Interviewer: The target, an HTH luxR-type domain-containing protein, ends in a leucine that lies right in the binding site. The binder is a helical miniprotein of 90 residues.

Target: MQKLARGLEDKLANCIHLQTQEEKICQILHALDELSICDKTSFFRYSPIGYVGEGVAAMQDGQLQSISYIRDDIRSLPIVKTAVEKRKTTYHEGKDIITLISSRYHRTEPLKALLVIPITVNNMTIAYLCCEFTKNSVRFSEQELDQFTIFGQSAGELFIQPQINAHPKLSPRENQVLRALANGMSTKELTSLLSLSEATVKQYIKSVLIKLDAKNRAHAVSIYLGQML

Starting binder: SSASKVAFSLSKFFEELKKEVRREGKKVSGTKEKEEVFEKLKKEIAKELYKILEKYYDDDDDGDENKEILQIVQEFIFLAFKFMRKVFFN

Co-folded model of the target and the binder:
């Protein structure tokens, strides 16, 4: 079996400079395809409004294809629903897997197993990956499943930026500062976290307020939290 | 404590929000209309969050109260979103 997740973080690090959502999705699919973990990987956007999984793209044998024709209510897909709601990777093998999958999927080969990796941001699932096994199933330890969950969290970080602020955008360090403020960190905690002086942290906070046109830290935090809706 | 006051204020707002969500849910039938109302309600929530944070979030704080407040706010956001989804899309 190929090594799980060892190189996944390195491949995601190469994605941080990507500009578009489509580029990021393609690189995530490419990373998994290069590690030959499964036979086909599909990326779905998840909308909690209506429990909707929307297909975006799939990768099989280095070939990218659109799956935008797929739109499912995940309540009819127990393996997906569990992964999305628990924010943990789920894996199922065996003959009953079809009962866990929507009949709306077009299939050329029967499934032997399915791995579902939730993609999360701030404890919210925003997308999920379906990794299909049609040739052979693989056994995964709990530690390996946890590594896929961590991969989904790291992949989610690619989609944090840009936020709502179209102009000018916050720098990477400014985004770090705003997220820390939104988690209730003090100026002193920020100096420790970022290895910066208190004066420098205060300069970043001032820059964030100016760029967001925010009256104070509470206002900047409320802008950030409003994006989570 | 400030955290207790935030929780109480959000609880009061949530009771009024639930009434509004149910009223708006009865008025709309199409997916697009439901999404438009959902976005309107999100704006109302955002305004209330700012009012609460303006009052209780301490710009010069030592950090501990703000953490508790923001955990409560984030849990409220999750609950409000879950309730609105249930009413509009269940």
């Amino acid at each position: 079996m190929q090594k799980l997740a060892r190189g996944l973080e390195d491949k995601l690090a190469n994605c941080i400079h990507l500009q578009t959502q489509e580029e990021k999705i393609c690189q995530i699919l490419h990373a998994l395809d290069e590690l030959s973990i499964c036979d086909k990987t599909s990326f779905f956007r998840y909308s909690p409004i209506g429990y909707v999984g929307e297909g975006v793209a799939a990768m099989q044998d280095g070939q990218l294809q659109s799956i935008s024709y797929i739109r499912d209510d995940i309540r009819s897909l127990p393996i997906v629903k569990t992964a999305v709601e628990k924010r943990k990777t789920t894996y199922h093998e065996g003959k009953d897997i079809i009962t866990l999958i929507s009949s709306r999927y077009h299939r050329t080969e029967p499934l032997k197993a399915l791995l579902v990796i939730p993609i999360t941001v701030n404890n919210m699932t925003i997308a999920y990956l379906c990794c299909e096994f049609t040739k052979n199933s693989v056994r995964f330890s709990e530690q390996e499943l946890d590594q896929f969950t961590i991969f989904g969290q790291s992949a989610g970080e690619l989609f944090i930026q840009p936020q709502i602020n179209a102009h000018p955008k916050l720098s990477p360090r400014e985004n770090q500062v705003l997220r820390a403020l939104a988690n209730g960190m003090s100026t002193k905690e920020l100096t420790s976290l970022l290895s910066l002086s208190e004066a420098t942290v205060k300069q970043y906070i001032k820059s964030v307020l100016i760029k967001l046109d925010a009256k104070n830290r509470a206002h900047a935090v409320s802008i950030y939290l409003g994006q989570m809706l | 404590s400030s955290a207790s006051k935030v929780a109480f204020s959000l609880s009061k707002f949530f009771e009024e929000l639930k009434k509004e969500v149910r009223r708006e849910g009865k008025k709309v039938s199409g997916t697009k209309e439901k999404e438009e109302v959902f976005e309107k309600l999100k704006k109302e929530i955002a305004k209330e969050l700012y009012k609460i944070l303006e009052k209780y979030y301490d710009d010069d704080d030592d950090g501990d109260e703000n953490k508790e407040i923001l955990q409560i706010v984030q849990e409220f956001i999750f609950l409000a979103f879950k309730f609105m989804r249930k009413v509009f899309f269940n």

How does that leucine meet the binder?

Designer: In the model, the target's Leu229 rests against the binder's Lys42, Ile45 and Ile77. All structures here are computed, and so is every verdict on whether a swap strengthens, weakens or maintains binding. Each step modifies the template, the best design so far. Swapped residues are always the binder's, and the partners they touch are the target's.

Interviewer: Start with Tyr57Ile/Asn66Thr/Lys67Tyr/Arg85Val. Tyr57 lies against the target's Arg217, Ala218 and Val221 and hydrogen-bonds to Leu181's backbone. Asn66 grazes Gly184, Lys67 pairs with Glu189, and Arg85 hydrogen-bonds to Tyr46 and Pro48.

Designer: That is predicted to bind more weakly. The binder shifts, Ile57 keeps only Ala218, and Val85 just brushes Glu22. Losing the salt bridge and those hydrogen bonds probably hurts, though no single swap can be blamed.

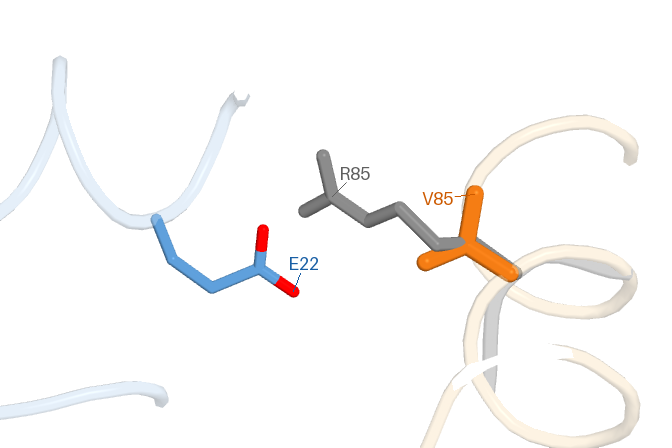
Arg85Val near the target's Glu22, with the old side chain gray, the new one orange and target residues blue. Here and below, any dashes link polar atoms that lie close in one sampled model; the text goes by what most predictions agree on, which may be fewer bonds.

Interviewer: What about Phe38Tyr/Lys42His? Phe38 has no stable partner, while Lys42 leans on Leu229 and bonds to its backbone.

Designer: It is level by the score, so the template stays. Tyr38 finds no partner either, and His42 bonds to Met228's backbone, perhaps an even trade.

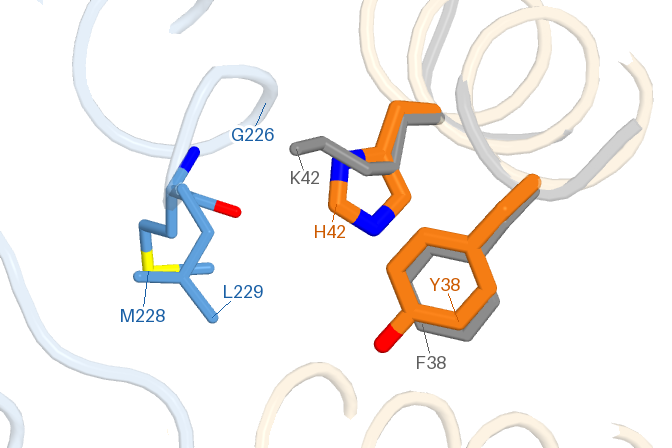
Phe38Tyr/Lys42His with the target's Gly226, Met228 and Leu229.

Interviewer: Leu53Tyr/Glu54Asp changes helix 2, where Leu53 sits against Ser222 and Glu54 skims Ala218.

Designer: It underperforms badly in silico, and the binder cannot be placed reliably. Tyrosine may be too bulky against the target's helix, and aspartate generally suits helices less than glutamate does.

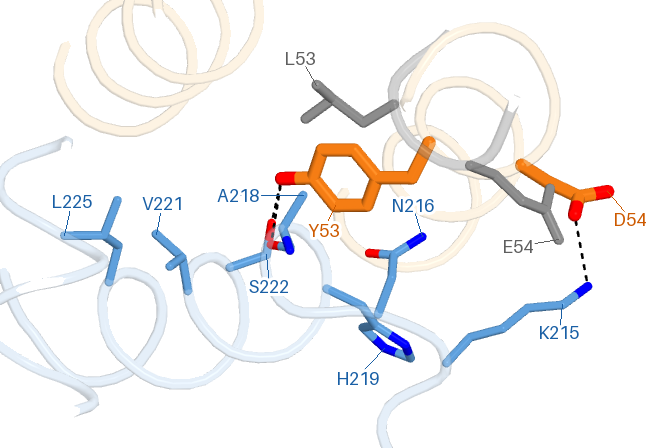
Leu53Tyr/Glu54Asp with the target's Ala218, His219, Val221 and Ser222.

Interviewer: And Lys42Arg/Glu54Pro, altering the Leu229 contact and that light touch on Ala218?

Designer: Predicted binding is far weaker, again without a trustworthy arrangement. Proline lacks the backbone hydrogen a helix needs, so I suspect it distorts helix 2, but arginine's part is unknown.

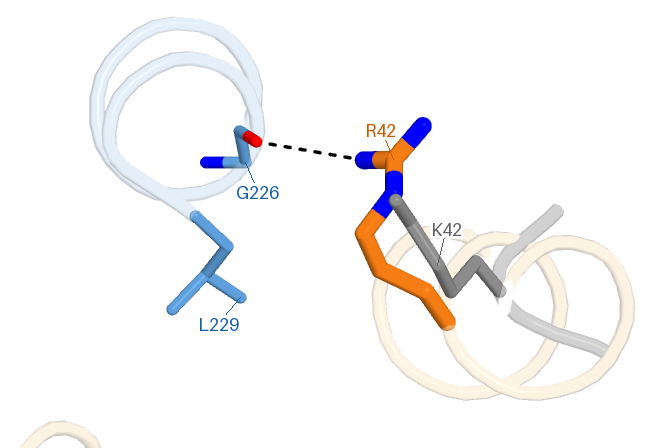
Lys42Arg with the target's Gly226 and Leu229.

Interviewer: Next is Phe8Lys/Ile45Val. Phe8, in helix 1, makes no lasting target contact, and Ile45 touches Leu229.

Designer: This one is superior by the score and becomes the template. Lys8 stays off the target, Val45 still meets Leu229, and the binder shifts, with its Phe81 and Arg85 leaving the target's Pro48. These contacts don't explain the gain.

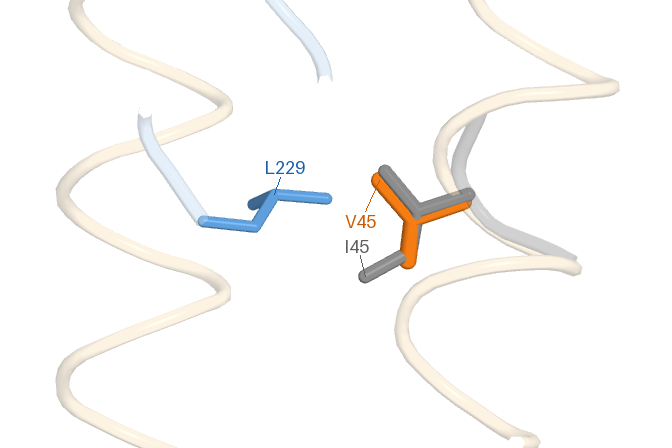
Ile45Val beside the target's Leu229.

Interviewer: How does Phe38Met/Glu54Met/Asp61Ser/Glu75Phe fare? Phe38 is unengaged, and the others only graze the target: Glu54 at Ala218, Asp61 at Ser186, Glu75 at Met124 and Ile126.

Designer: It matches the template in silico and is set aside. Met54 settles against Asn216, Ala218 and His219, and Phe75 against Pro48 and Met124. However, the binder's Asp62 loses its salt bridge to Lys188, which may offset the added packing.

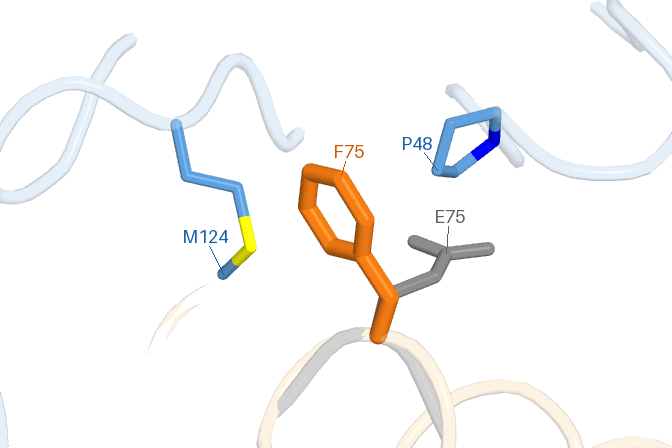
Glu75Phe with the target's Pro48 and Met124.

Interviewer: In helix 3, Leu70 rests on Ala182 and Asn183, and Phe78 has no steady partner. What does Leu70Tyr/Phe78His do?

Designer: It is predicted to bind much more weakly. Tyr70 actually adds Leu225 and a hydrogen bond to Asn183, but the binder's Gln74 comes off Leu225. The ring may crowd its neighbor, or His78, still unpartnered, may support the fold less well.

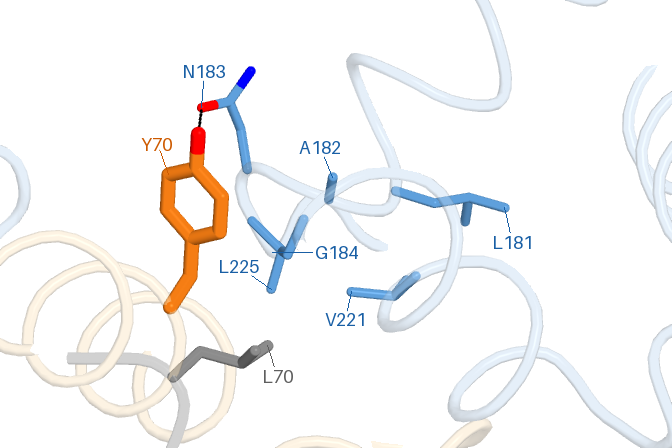
Leu70Tyr with the target's Ala182, Asn183 and Leu225.

Interviewer: Then Gln74Asn/Phe81Lys. Gln74 bonds to Ala182's backbone and touches Leu225, while Phe81 now lies on Leu229.

Designer: The pair outperforms the template in silico, and both carry forward. The shorter Asn74 keeps the backbone bond, and Lys81 keeps Leu229, presumably through its hydrocarbon stem. The binder resettles, bringing its Lys42 onto Gly226, Leu49 onto Ser222 and Tyr50 onto Lys215. That seating may be the benefit, although other contacts go.

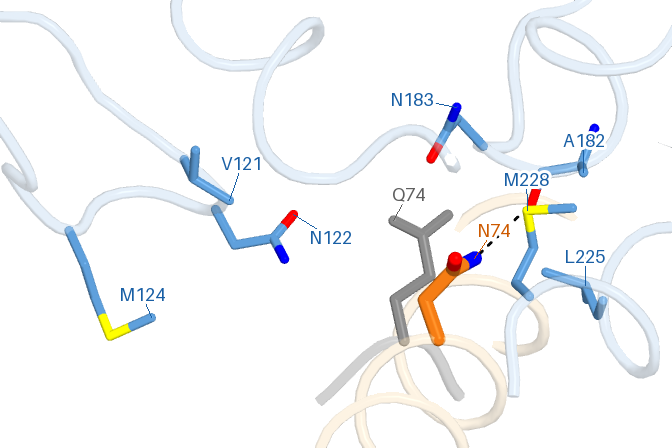
Gln74Asn with the target's Ala182, Asn183 and Leu225.

Interviewer: Tyr50Leu/Tyr57His replaces two tyrosines. Tyr50 covers Lys215, Ala218 and His219 and hydrogen-bonds to Asn216 and Ser222. Tyr57 covers Arg217 and Ala218.

Designer: The result is far inferior by the score. Leu50 retains only His219, and His57 hardly reaches Ala218. The smaller side chains probably cannot span the start of this target helix as the tyrosines do.

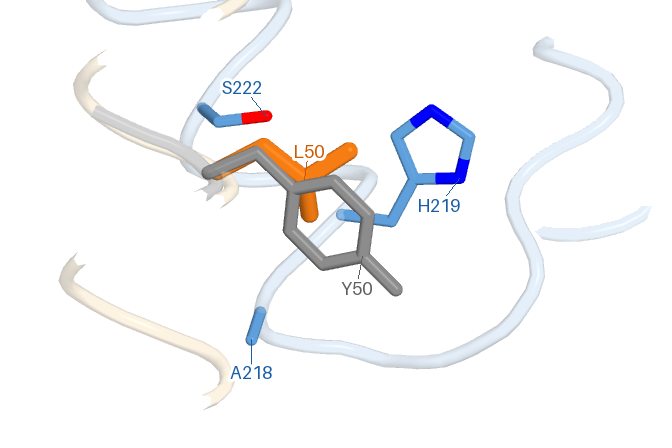
Tyr50Leu with the target's Ala218, His219 and Ser222.

Interviewer: What of Glu20Lys/Ile77Val? Glu20 is off the interface, and Ile77 contacts Leu225 and Met228.

Designer: Predicted binding is about unchanged, so neither is kept. Val77 holds Leu225 but lets go of Met228, while the binder's Phe78 picks up Ile16 and its Phe38 picks up Leu229. Gains and losses seem to cancel.

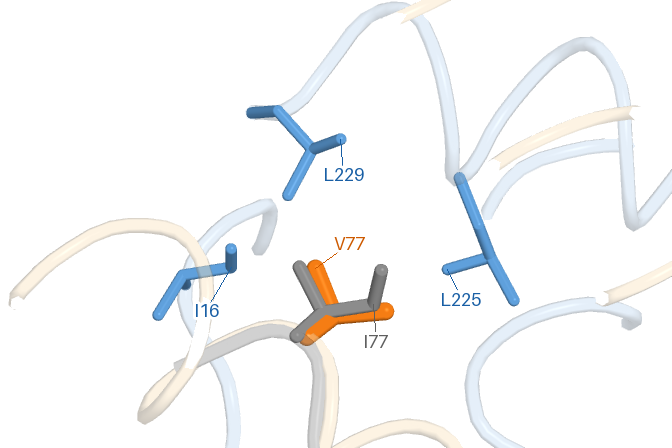
Ile77Val with the target's Ile16, Leu225 and Leu229.

Interviewer: And Leu49Ile/Ala80Asn, where Leu49 lies on Ser222 and Leu225 and Ala80 brushes Leu229?

Designer: A tie by the score, leaving the template in place. Ile49 keeps both partners, as a similar hydrophobic residue might, and Asn80 has none. The binder's Tyr50 loses hydrogen bonds while its Leu53 gains packing, perhaps in compensation.

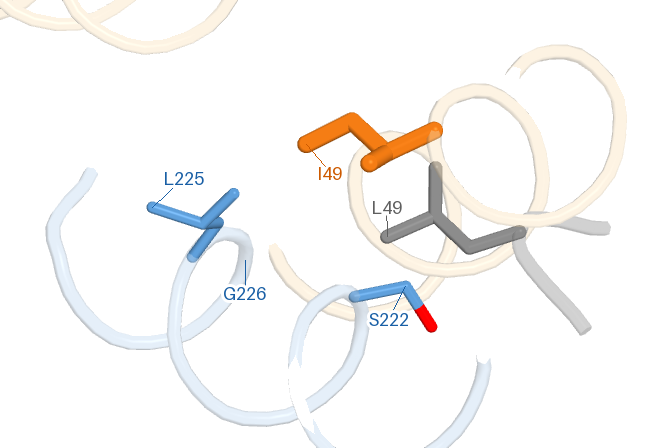
Leu49Ile with the target's Ser222, Leu225 and Gly226.

Interviewer: Tyr50Phe/Lys67Arg removes the hydroxyl from the ring by Asn216, and changes the lysine that bonds to Gly184's backbone and pairs with Glu189.

Designer: It underperforms in silico. Phe50 contacts His219 and Ser222 but makes no bond to Asn216. Arg67 keeps the salt bridge, yet leaves Gly184 for Asn122 and Asn123. Ring and charge alone seem insufficient, though either swap could be responsible.

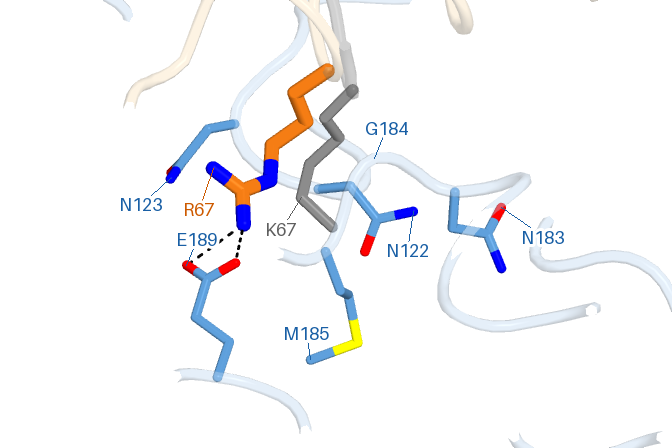
Lys67Arg with the target's Asn122, Asn123, Gly184 and Glu189.

Interviewer: Consider Leu49Met/Tyr57Thr/Asp62Glu/Lys81Glu. Leu49 touches Ser222 and Leu225, Tyr57 touches Arg217 and Ala218, and Lys81 touches Leu229. Asp62 bonds to Thr187 and pairs with Arg217.

Designer: This variant is predicted to bind far more weakly. Glu62 preserves the aspartate's contacts, but Met49 loses Ser222 and Thr57 scarcely meets Ala218. Glu81 still touches Leu229, possibly putting negative charge near the target's terminal carboxylate. That or the missing ring could be the cost.

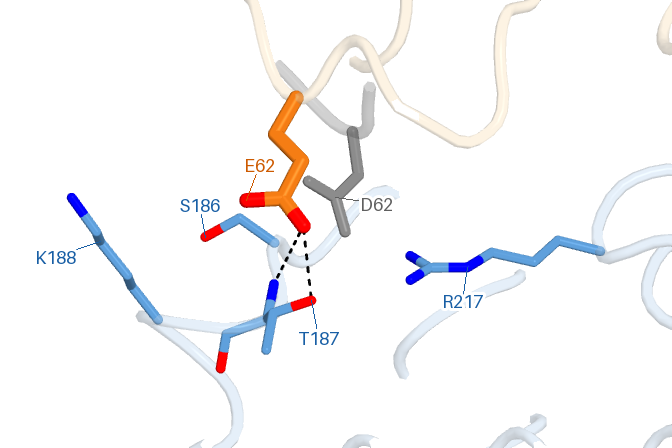
Asp62Glu with the target's Ser186, Thr187, Lys188 and Arg217.

Interviewer: How about Leu53Val/Asp62Glu/Leu70Met/Gln71His? Leu53 now only skims Ala218, Val221 and Ser222, Asp62 holds Thr187 and Arg217, Leu70 sits on Ala182 and Gly184, and Gln71 is free.

Designer: It performs on a par in silico and isn't adopted. Val53 nestles against Ala218 and Val221, Met70 extends to Asn183, Val221 and Leu225, and His71 finds Pro48 and Met124. Glu62 loses its bonds this time, which may cancel the extra packing.

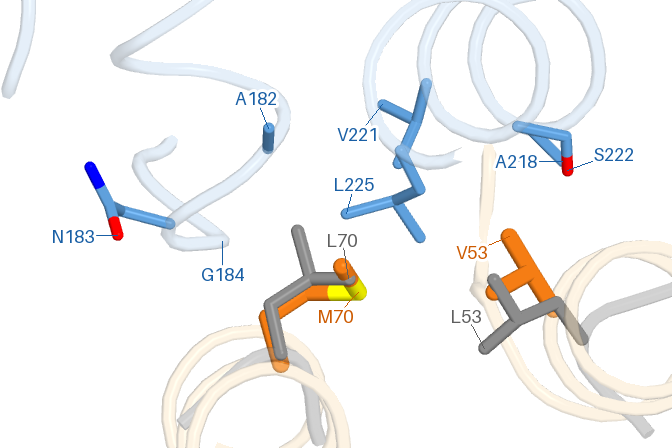
Leu53Val/Leu70Met with the target's Ala182, Ala218, Val221 and Leu225.

Interviewer: Ala46Ser/Asp62Ser replaces an alanine that grazes Ser222, Ile223 and Gly226, along with that same well-connected aspartate.

Designer: The score hardly moves, and the template stands. Ser46 bonds to Ser222's backbone, while Ser62 disengages and the binder's Asp59 loses backbone bonds. Asp62 therefore looks less essential than its contacts suggest, unless Ser46 compensates.

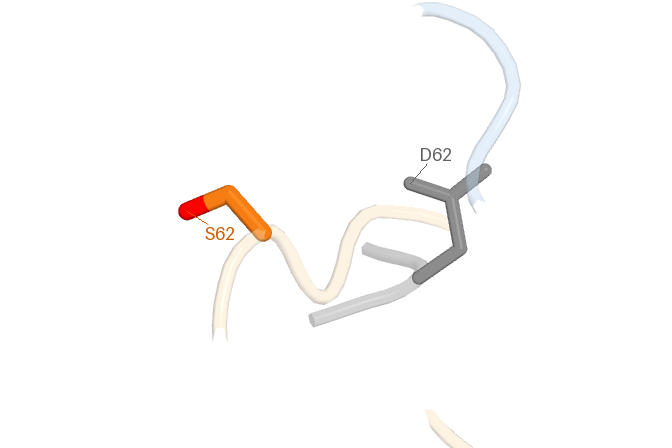
Asp62Ser, with no target residue near enough to draw.

Interviewer: Now Asp59Glu/Leu70Met/Gln71Lys/Ile77Val. Asp59 bonds to the backbone of Arg217 and Ala218, Leu70 touches Ala182 and Gly184, Gln71 has no partner, and Ile77 touches Leu225 and Met228.

Designer: Together they are predicted to bind more tightly, giving a new template. Glu59 keeps those bonds at the start of a target helix, where an acidic group is generally welcome. Flexible Met70 adds Asn183 and Val221, Lys71 brushes Asn14, and Val77 contacts Ile16 and Leu225. The binder's Tyr57 also regains its Leu181 bond. Met70 and Val77 each appear in earlier ties, so the combination may be what counts.

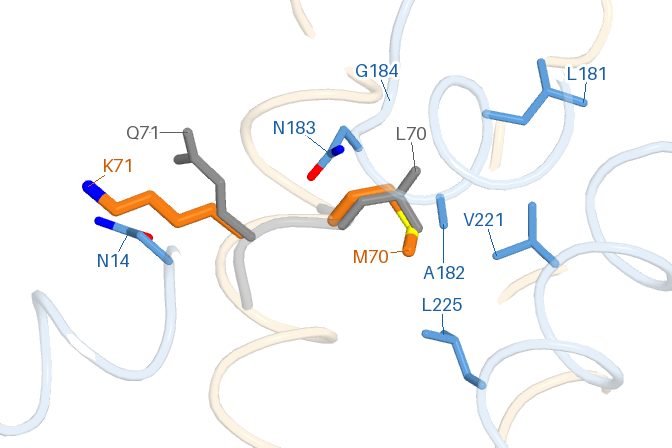
Leu70Met/Gln71Lys with the target's Asn14, Ala182, Asn183 and Val221.

Interviewer: And Phe38His/Val73Ala? Phe38 now lies on Leu229, and Val73 is only just in touch with Leu225.

Designer: Predicted affinity is much the same, so neither stays. His38 exchanges packing for a hydrogen bond to Leu229's backbone, apparently of similar worth, and Ala73 remains marginal.

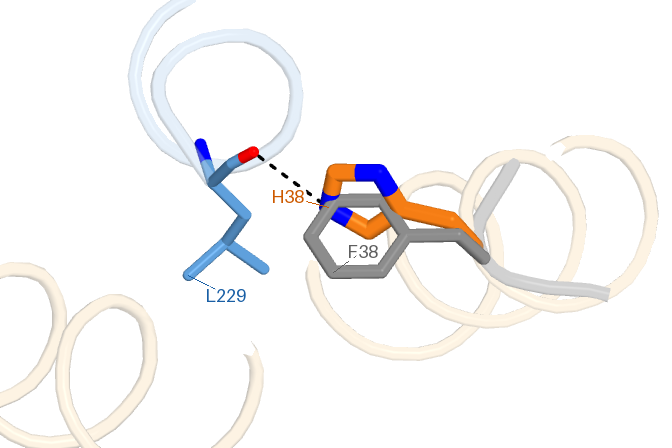
Phe38His beside the target's Leu229.

Interviewer: Which design comes out best overall?

Designer: The one carrying Phe8Lys/Ile45Val, Gln74Asn/Phe81Lys and Asp59Glu/Leu70Met/Gln71Lys/Ile77Val. It is predicted to bind far more tightly than the starting binder, with a confidently modelled interface.

Final binder: SSASKVAKSLSKFFEELKKEVRREGKKVSGTKEKEEVFEKLKKEVAKELYKILEKYYDEDDDGDENKEIMKIVNEFVFLAKKFMRKVFFN

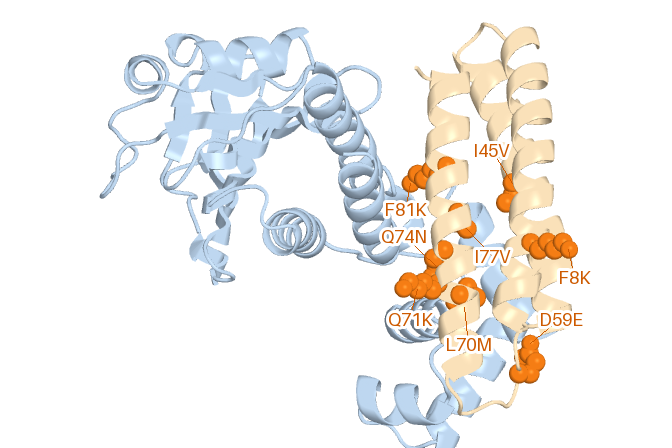
The whole final complex, with the target pale blue, the binder pale orange and the side chains that differ from the start as orange spheres.

Interviewer: So what does this target want from a binder?

Designer: The predictions favor tyrosines at binder positions 50 and 57, around the target's Ala218, offering both broad rings and hydrogen bonds. They favor an acidic residue at 59 for the backbone of Arg217 and Ala218, and lysine at 67 for Gly184 and Glu189. Along helix 3, they favor a flexible hydrophobic residue at 70, a short amide at 74 for Ala182 and His17, and valine at 77 beside Leu225.

In the final model, the binder's Phe38, Lys42, Val45, Lys81 and Met84 surround the target's Leu229. Its Phe78 also lies against Leu12, Ala13 and Ile16, while its Lys82 and Arg85 pair with Glu9 and Glu157, so a hydrophobic ring and positive charges appear to suit that edge.

The predictions argue against replacing either tyrosine or Lys67, and against tyrosine at 53 or 70, proline or aspartate at 54, histidine at 78 and glutamate at 81. Each of those comes bundled with other swaps, so they are cautions rather than proven causes.